# Shaping an antibody Fv against a YtkA-like domain

The target is a YtkA-like domain-containing protein, and the sequence used here may be just one domain of it. The binding site centers on a short loop between two strands and extends to neighboring strands and a small helix.

Target sequence: MARPMDVEITLMDGTKAFIPQDVFNRGNIPEKPEAVIGNAVKGSGSPVFRVNTSADMNGEWEFVVAQNILKFKVTYK

Starting antibody Fv: VH: QVQLVQSGAEVKKPGASVKVSCKAFGYTSTNDTTHWVRQAPGQGLEWVGWINLDDGETNYAQKFQGRVTMTRDTSISTAYMELSRLRSDDTAVYYCARPESFLKGFAIWGQGTMVTVSS VL: DIQMTQSPSSVSASVGDRVTIACRASESVNMVVNWYQQRPGKAPQLLIYAANNLHSGVPSRFSGSGSGTDFTLTINSLQPEDFATYYCQQFVNRSWTFGGGTKLEIK

This is the structural model for those sequences.
Amino acid sequence: MARPMDVEITLMDGTKAFIPQDVFNRGNIPEKPEAVIGNAVKGSGSPVFRVNTSADMNGEWEFVVAQNILKFKVTYK
Amino acid sequence: QVQLVQSGAEVKKPGASVKVSCKAFGYTSTNDTTHWVRQAPGQGLEWVGWINLDDGETNYAQKFQGRVTMTRDTSISTAYMELSRLRSDDTAVYYCARPESFLKGFAIWGQGTMVTVSS
Amino acid sequence: DIQMTQSPSSVSASVGDRVTIACRASESVNMVVNWYQQRPGKAPQLLIYAANNLHSGVPSRFSGSGSGTDFTLTINSLQPEDFATYYCQQFVNRSWTFGGGTKLEIK
């Protein structure tokens, strides 16, 4: 089981959202957030992410096109 | 149902600074980002930058780097934009605006604050 | 004049006409193109976000289309309340940029 973390993204309009950790642990194989997000931005991974307004996933859901991510922050628990 | 209410009109001399406030009412989201947009008399809209009220992070248009400072006071749901070293071509209505949701445009606007820079 | 061109700068039209307003970017954009209406003395109002999505409460006579570098706002069957200035907006070069505006006047 991968180390618990929050992955917060900032979009081009300054809004913030969170990518669920299971995106970085597909098939129980942990992946570094910077690799997954970097590949998506380069066009070699998924072009979209499902994101939530809250780290606990209790907010609103949306899909975000990877190229519209301004930056991200990883906080390990 | 968020409303943005801005501070009143300002008259300044060249070289001075101005600080405009934008208070949010009816706020229900933890992802509050406030944009600033100005409009000189008879001219178009010009984006100045944004501030995220949750963590204070900012992003400024290149034209305003070094002259603009955006701050916030989360206890009163208020964003501020300060523009320094004013010159006559900074005369404009300054709007605050907010996205309703992720990349869905600036749906909520303040009433505007007229800033006049004259000798 | 680096980022985008909005045309025409003004247009005269009659009630019932179809009006098309264009916005051209100097480079391809990520479909984050929004359109605003501004009446004299008022703050802008969002009409369309992400090129072709109507904002809540916007009449269906407004539509947006386009991709890449070329985007349009169309008003079908122009109404008296539509006489205003229209702006496109997009994210280019790490900044939000507005077009120069199109003033829609009654003929």
């Amino acid at each position: 089981m991968a180390r618990p973390m929050d992955v917060e993204i900032t979009l081009m309009d300054g809004t913030k959202a969170f990518i669920p950790q299971d995106v970085f642990n597909r098939g129980n194989i942990p992946e570094k957030p910077e690799a997954v997000i970097g590949n998506a931005v380069k066009g070699s991974g998924s072009p979209v992410f499902r994101v939530n307004t809250s780290a606990d996933m209790n907010g609103e859901w949306e899909f975000v096109v990877a190229q519209n991510i301004l930056k991200f922050k990883v906080t390990y628990k | 149902q968020v409303q943005l209410v801005q501070s009143g009109a300002e008259v300044k001399k060249p070289g001075a600074s101005v600080k405009v406030s934008c208070k949010a009412f009816g706020y229900t989201s933890t992802n509050d980002t406030t944009h600033w947009v100005r409009q000189a008399p008879g001219q178009g809209l010009e984006w100045v930058g944004w501030i995220n009220l949750d963590d204070g992070e900012t992003n400024y248009a290149q034209k305003f780097q070094g002259r603009v400072t955006m701050t916030r006071d989360t206890s009163i749901s208020t964003a501020y934009m300060e523009l320094s070293r004013l010159r006559s071509d900074d005369t404009a209505v300054y709007y605050c605006a907010r996205p309703e949701s992720f990349l869905k445009g600036f749906a909520i606007w303040g009433q505007g604050t007229m800033v006049t820079v004259s000798s | 004049d680096i980022q985008m061109t909005q045309s025409p700068s003004s247009v005269s039209a009659s009630v019932g006409d179809r009006v098309t307003i264009a916005c051209r970017a100097s480079e391809s954009v990520n479909m984050v193109v929004n359109w605003y209406q501004q009446r004299p003395g008022k703050a802008p109002q969002l009409l369309i976000y992400a090129a072709n999505n109507l904002h809540s409460g916007v009449p269906s006579r407004f539509s947006g289309s386009g991709s890449g570098t070329d985007f349009t706002l169309t008003i079908n069957s122009l109404q008296p309340e539509d006489f205003a200035t229209y702006y496109c907006q997009q994210f280019v070069n790490r900044s939000w940029t507005f077009g120069g505006g199109t003033k829609l006047e009654i003929k």

Heavy- and light-chain residues carry the prefixes H: and L:, and unprefixed residues belong to the target. Numbering runs sequentially along each chain and follows no antibody scheme. All structures and binding effects here are computed predictions, not measurements.

At the start, both chains gather around the loop at Met12 and Asp13, while CDR-H1 and CDR-H2 contact the stretch from Gly14 to Lys16. Each candidate carries script-chosen substitutions made in the working design, the best so far, and replaces it only if predicted to bind better.

## The Met12 loop and its flanking strands

The first candidate is L:F91T/L:W96L, in CDR-L3. L:Phe91 rests against Met12, while L:Trp96 covers Met12 and Asp13 and hydrogen-bonds to the Met12 backbone. Built from the starting design, this variant is predicted to be the weaker binder. It cannot be placed reliably on the target. Leucine lacks the indole hydrogen-bond donor, and both new side chains probably cover Met12 less well, but their effects cannot be separated.

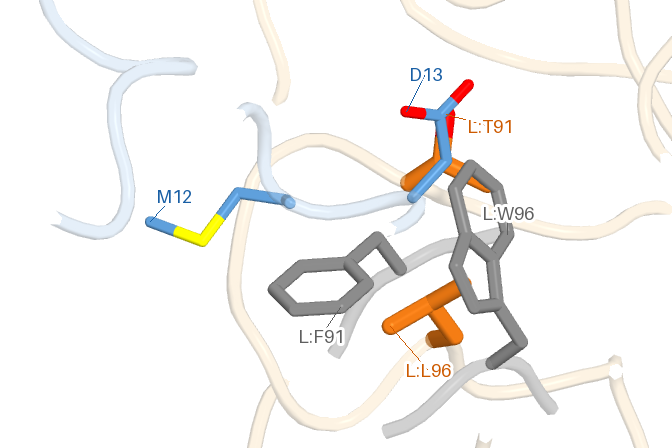
L:W96L and L:F91T beside Met12 and Asp13, with old side chains gray, new ones orange and target residues blue. Throughout, dashed lines are the polar contacts of just the one model drawn; a bond that most other predictions lack is treated as absent in the text.

H:F102I changes a CDR-H3 ring that lies across Leu11, Thr15, Ala17, Thr53 and Glu62. Its predicted effect on binding is a probable wash, so phenylalanine stays. Isoleucine retains Leu11, Thr15 and Glu62, suggesting that the ring's reach to Ala17 and Thr53 adds little.

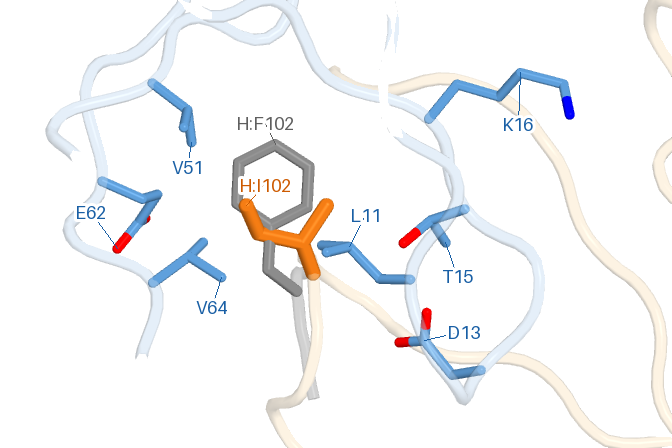
H:F102I among target residues including Leu11, Thr15 and Glu62.

H:N52D/H:L103H alters two CDRs. H:Asn52 hydrogen-bonds to the Gly14 backbone and leans on Lys16, while H:Leu103 sits against Leu11, Asp13 and Asn68, its backbone hydrogen-bonded to Asp13. The computed call: far worse. No dependable bound arrangement emerges. Aspartate cannot donate a hydrogen bond as asparagine does, and polar histidine may fit poorly in leucine's place, so either could be responsible.

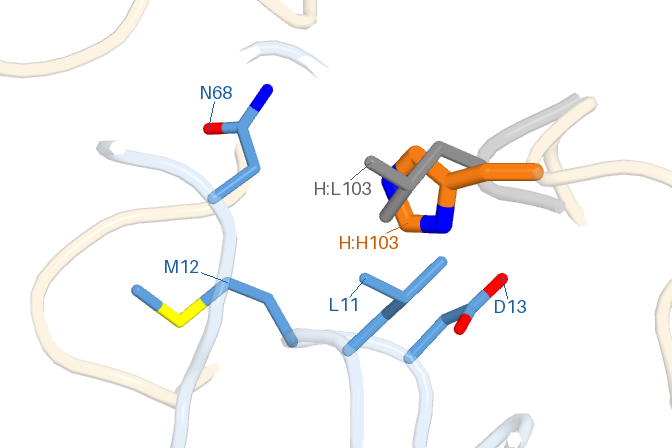
H:L103H near Leu11, Met12, Asp13 and Asn68, with the variant laid onto the earlier design's pose.

## The lysine patch and the helix edge

H:E57D shortens a CDR-H2 acid that forms salt bridges with Lys16 and Lys71 and lies along Lys71. If you make this substitution, predicted binding goes up, and H:Asp57 enters the working design. The salt bridges survive, the packing shifts to Lys16, and H:Asp55 now rests on Lys16 too. The shorter, less flexible acid plausibly lets CDR-H2 settle more closely around that lysine.

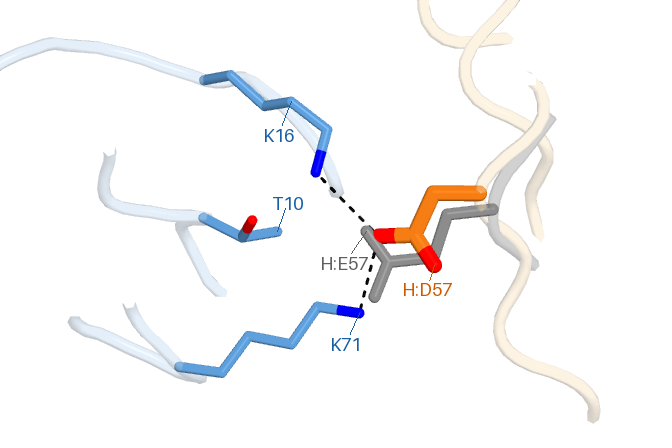
H:E57D with Thr10, Lys16 and Lys71.

L:N30Y replaces the CDR-L1 asparagine that hydrogen-bonds to Asn68 in the helix. Made from the working design, this candidate is modelled as much the weaker binder. Its position on the target is uncertain, though a large ring may be hard to accommodate where a small amide sits.

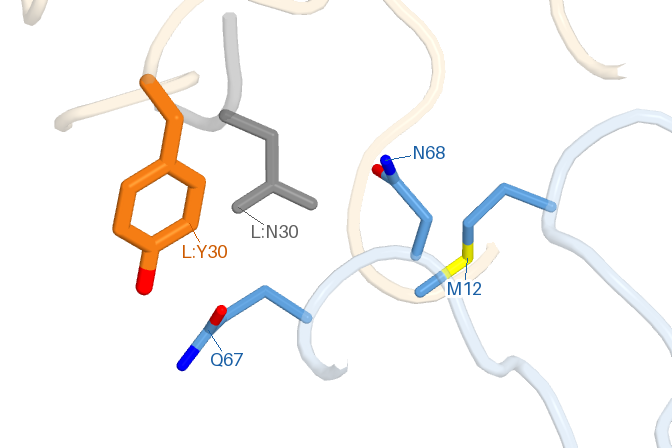
L:N30Y with Met12, Gln67 and Asn68.

## The surfaces over Gly14 and Met12

Next comes H:T33I/H:W50Y. In CDR-H1, H:Thr33 touches Gly14 and hydrogen-bonds to its backbone, while H:Trp50 in CDR-H2 spans Thr10, Asp13 and Gly14. The prediction for this pair is a probable impairment, and a large one. With no trustworthy model of the complex, this candidate alone cannot tell us which substitution matters.

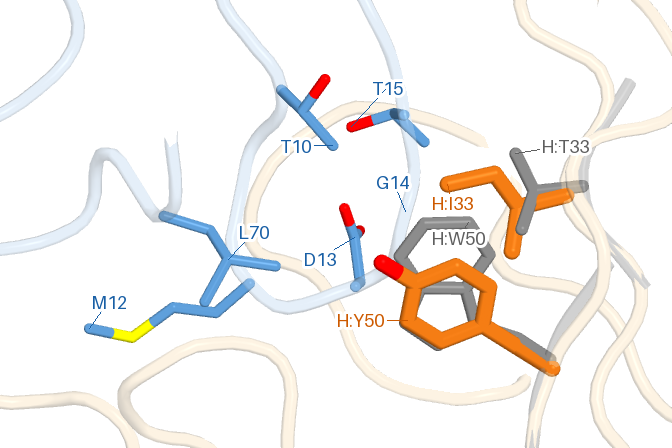
H:W50Y and H:T33I near Thr10, Asp13, Gly14 and Thr15, with the variant laid onto the earlier design's pose.

H:W50Y alone changes the same ring over Thr10, Asp13 and Gly14. The predicted call: far worse. Again the binder finds no clear placement. Tyrosine is enough to cause a large loss, so isoleucine at H:33 remains unjudged. Glycine leaves the target backbone exposed, and the broad indole probably covers that surface better than a smaller ring can.

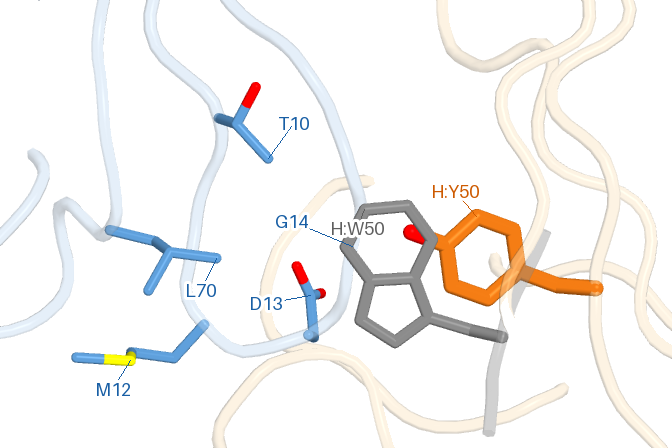
H:W50Y with Thr10, Met12, Asp13, Gly14 and Leu70.

L:F91E puts an acid in place of the ring that contacts Met12 and, in the working design, Leu70. Make this change and expected binding drops sharply. The new contacts cannot be established, but a carboxylate would likely pay to shed water beside these nonpolar side chains, and nearby Asp13 could repel it.

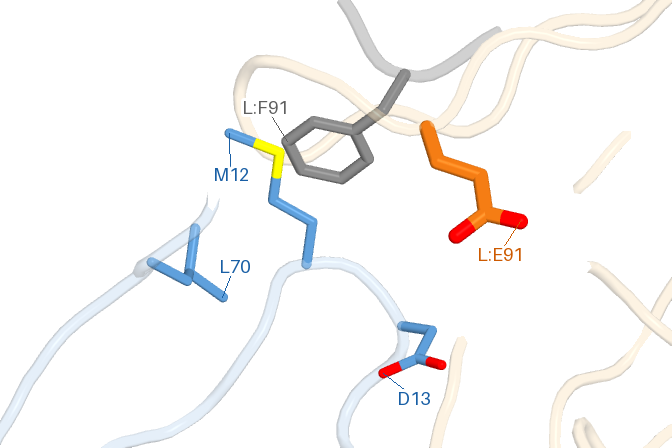
L:F91E near Met12, Asp13 and Leu70, with the variant laid onto the earlier design's pose.

H:T33V swaps a hydroxyl for a methyl group in the residue that touches Gly14 and hydrogen-bonds to its backbone. This variant is predicted to be the stronger binder and becomes the working design. Valine gives up the hydrogen bond but contacts both Gly14 and Thr15, and H:Trp50 gains a hydrogen bond to the Met12 backbone. Meanwhile H:Pro99 leaves Asp13, and L:Asn30 loses its bond to Asn68. A nonpolar group of the same shape seems to reseat the loop favorably enough to outweigh those losses.

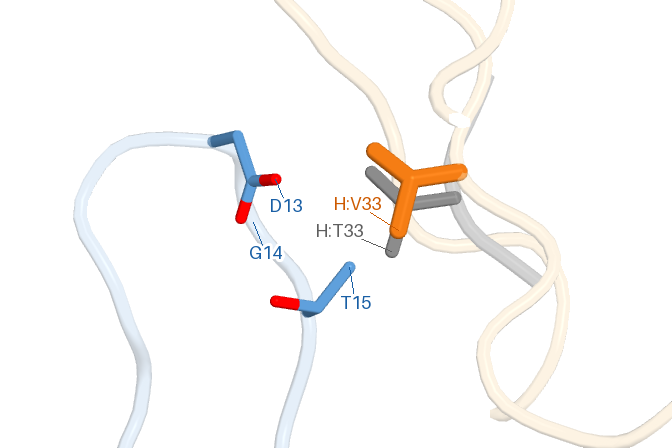
H:T33V with Asp13, Gly14 and Thr15.

## CDR-H2 around Lys16

H:D55N neutralizes an aspartate that rests on Lys16 and forms a salt bridge with it, but also lies near the like charge of Glu8. On this target, the modelled result is a probable impairment. Asparagine only grazes Glu8 and Lys16. In addition, H:Asn52 loses its packing against Lys16, and H:Asp57 loses its salt bridge to that lysine. Holding Lys16 apparently matters more than relieving repulsion from Glu8.

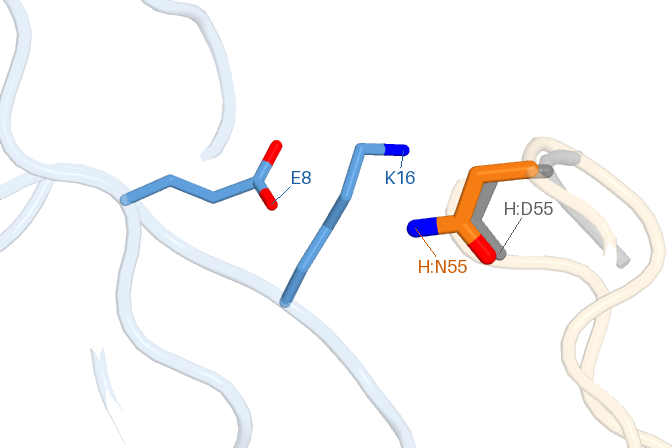
H:D55N with Glu8 and Lys16.

H:N52L replaces the amide that bonds to the Gly14 backbone and touches Lys16. The computed call: far worse. No reliable complex is obtained. Like the aspartate tried earlier, leucine has no side-chain hydrogen-bond donor, so it may leave a backbone carbonyl of the target covered but without a partner.

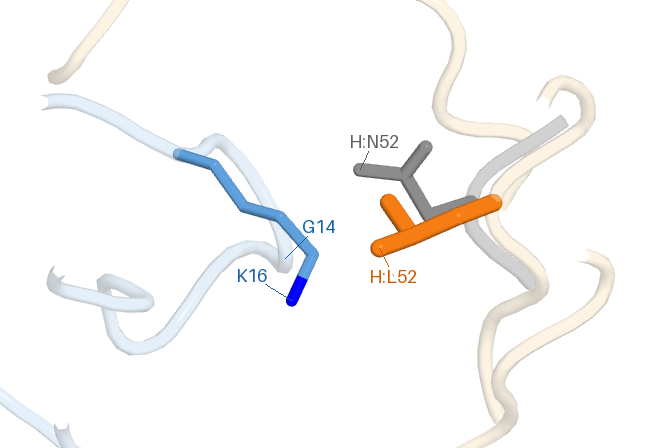
H:N52L near Gly14 and Lys16, with the variant laid onto the earlier design's pose.

## CDR-H3 and the light-chain rim

H:F102L/L:V92F combines a change to the ring over Leu11, Thr15, Ala17, Thr53 and Glu62 with one at a CDR-L3 valine that has no consistent target contact. If you make both, predicted binding rises, and the pair is carried forward. H:Leu102 keeps Leu11, Thr15 and Glu62, just as isoleucine does. L:Phe92 makes no lasting contact either, and L:Phe91 loses Leu70. These contacts do not explain the gain, and neither substitution can be credited alone.

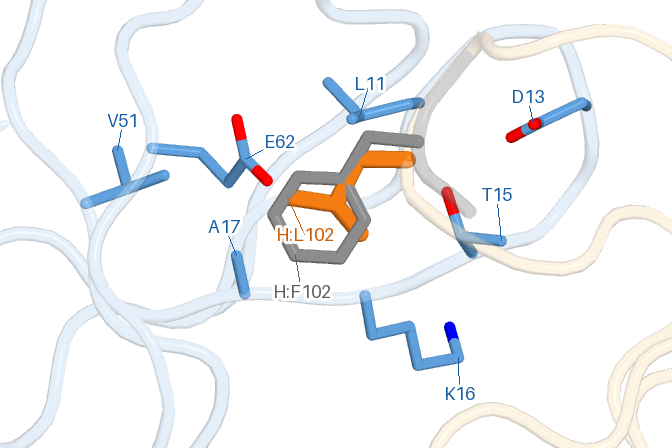
H:F102L among target residues including Leu11, Thr15, Ala17 and Glu62.

In L:N30Y/L:F91T, the outgoing asparagine by now only brushes Gln67 and Asn68, while the phenylalanine still lies on Met12. Built from the new working design, the variant is expected to be a far weaker binder. Tyrosine scarcely reaches Gln67, and threonine only skims Met12 and Asn68. H:Leu103 trades Met12 for Val64, and H:Asn52 and H:Asp55 stop packing against Lys16, although H:Trp50 gains Leu70 and L:Phe92 gains Gln67. The binder appears to shift at the expense of Met12 and Lys16.

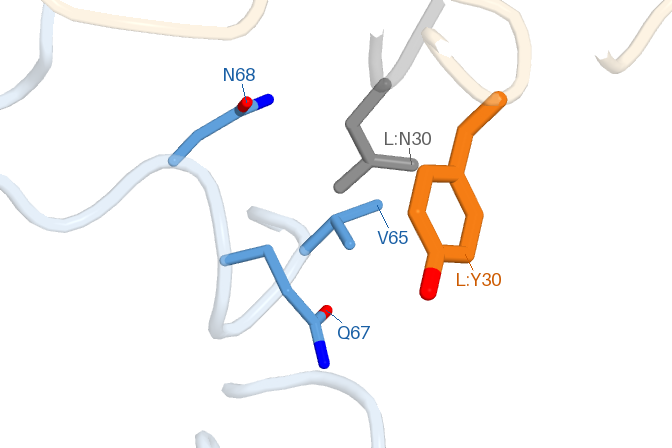
L:N30Y, from the double substitution, with Val65, Gln67 and Asn68.

L:N93S shortens a CDR-L3 residue that makes no persistent contact with the target. The predicted effect is a probable impairment, and a severe one. Serine makes only glancing contact with Met12, but L:Phe91 and H:Leu103 both lose their packing there, as H:Asp55 does on Lys16. H:Leu103 picks up Val64, and L:Phe92 picks up Gln67. One inference is that L:Asn93 supports the shape of CDR-L3, so that it matters without touching the target.

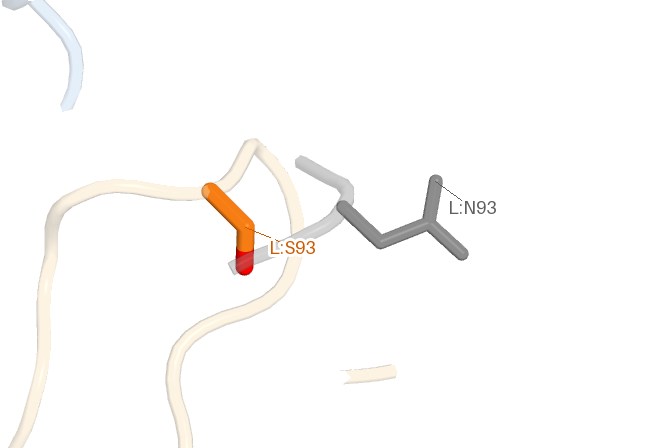
L:N93S, with the old binder laid onto the new pose and no target residue close enough to be drawn.

L:N30Y now returns alone, replacing an asparagine that is only lightly in touch with Gln67 and Asn68. The modelled call: far worse. Tyrosine and L:Phe92 both settle against Gln67, while H:Leu103 exchanges Met12 for Val64 and H:Asn52 comes off Lys16. The hydrogen bond to Asn68 is already absent from the working design, so its loss cannot be the explanation. More likely, bulk beside the helix disturbs the central contacts, which fits every candidate with this tyrosine.

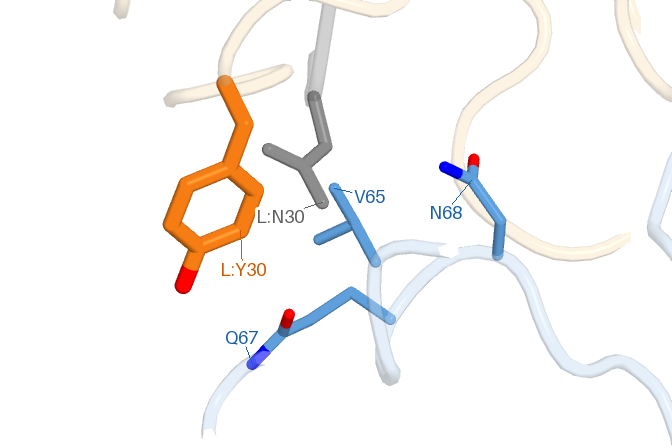
L:N30Y as a single substitution, with Val65, Gln67 and Asn68.

## The acids of CDR-H2

H:D57L puts a hydrocarbon side chain where aspartate pairs with Lys16 and Lys71. With this substitution, predicted binding falls steeply. Leucine makes only marginal contact with Thr10 and Lys71, and H:Asn52 and H:Asp55 no longer rest against Lys16. H:Trp50 gains Leu70 and H:Asp55 escapes Glu8, but these changes apparently cannot repay the lost salt bridges.

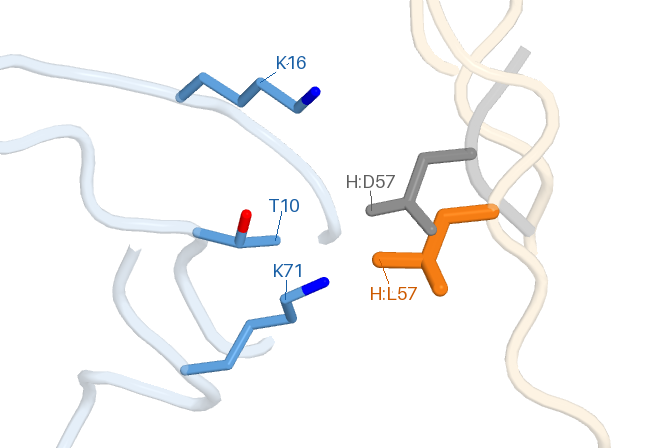
H:D57L with Thr10, Lys16 and Lys71.

H:D55E lengthens the acid that lies against Lys16 and pairs with it, close to Glu8. The resulting variant is predicted to be neither stronger nor weaker, and aspartate is retained. Glutamate preserves those interactions and adds a salt bridge to Lys73. An exposed ion pair often earns little, and any gain here may be offset by the cost of ordering a longer side chain.

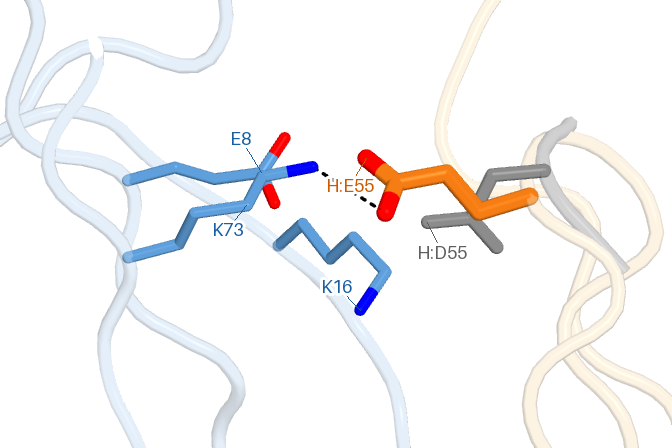
H:D55E with Glu8, Lys16 and Lys73.

## Either side of the target loop

H:V33W/H:L103I changes the valine on Gly14 and Thr15 together with the leucine that contacts Leu11, Met12, Asp13 and Asn68 and bonds to Asp13 through its backbone. The computed result is a probable impairment of large size. The complex cannot be modelled with confidence. Tryptophan may overfill valine's space, and isoleucine's branching near the backbone may disturb the bond to Asp13, but neither is tested alone.

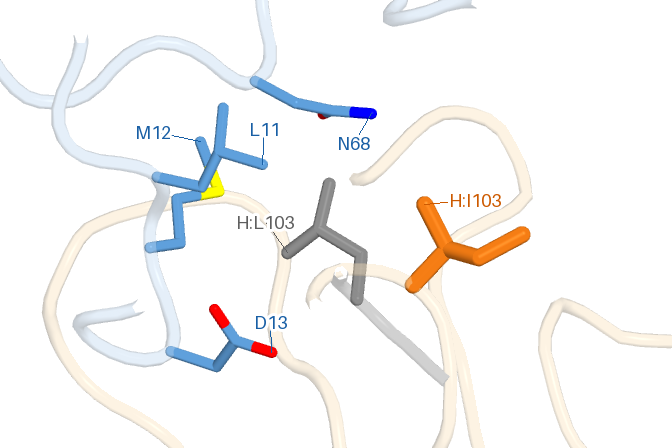
H:L103I near Leu11, Met12, Asp13 and Asn68, with the variant laid onto the earlier design's pose.

## The interface as a whole

The best design overall carries H:T33V/H:E57D/H:F102L/L:V92F. It is predicted to bind far better than the start, and its interface is modelled with moderate confidence.

Final design: VH: QVQLVQSGAEVKKPGASVKVSCKAFGYTSTNDVTHWVRQAPGQGLEWVGWINLDDGDTNYAQKFQGRVTMTRDTSISTAYMELSRLRSDDTAVYYCARPESLLKGFAIWGQGTMVTVSS VL: DIQMTQSPSSVSASVGDRVTIACRASESVNMVVNWYQQRPGKAPQLLIYAANNLHSGVPSRFSGSGSGTDFTLTINSLQPEDFATYYCQQFFNRSWTFGGGTKLEIK

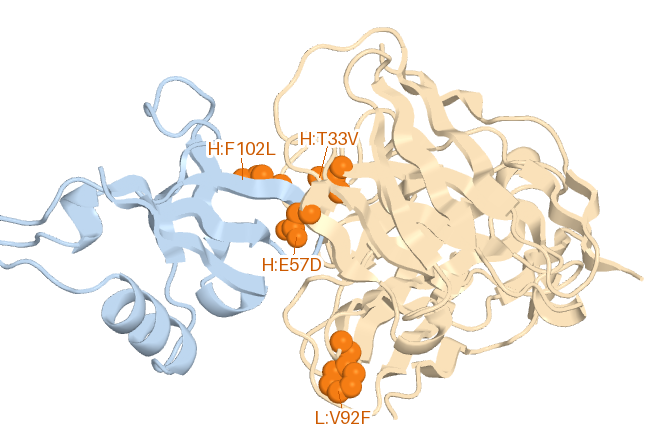
The whole final complex, with the target pale blue, the binder pale orange and the side chains that differ from the start as orange spheres.

The predictions favor a binder that closely encloses the target from Met12 to Thr15. Aromatic L:Phe91 and L:Trp96 cover Met12, H:Trp50 spreads over Gly14, and H:Leu103 fits between the loop and the helix. Compact, nonpolar valine is preferred to threonine at H:33, and a medium aliphatic side chain suffices at H:102. The exposed target backbone finds hydrogen-bond partners in H:Asn31, H:His35, H:Trp50, H:Asn52 and L:Trp96, although the first two are never varied.

Around that center, the predictions favor acids facing Lys16 and Lys71, with aspartate at H:57 and either aspartate or glutamate at H:55. H:Lys104, also untested, pairs with Glu62. The changes they disfavor are removing those CDR-H2 charges, reducing H:Trp50 to tyrosine, making H:Asn52 nonpolar, placing an acid at L:91 and putting tyrosine at L:30. They also favor keeping L:Asn93, which appears to support the interface from behind.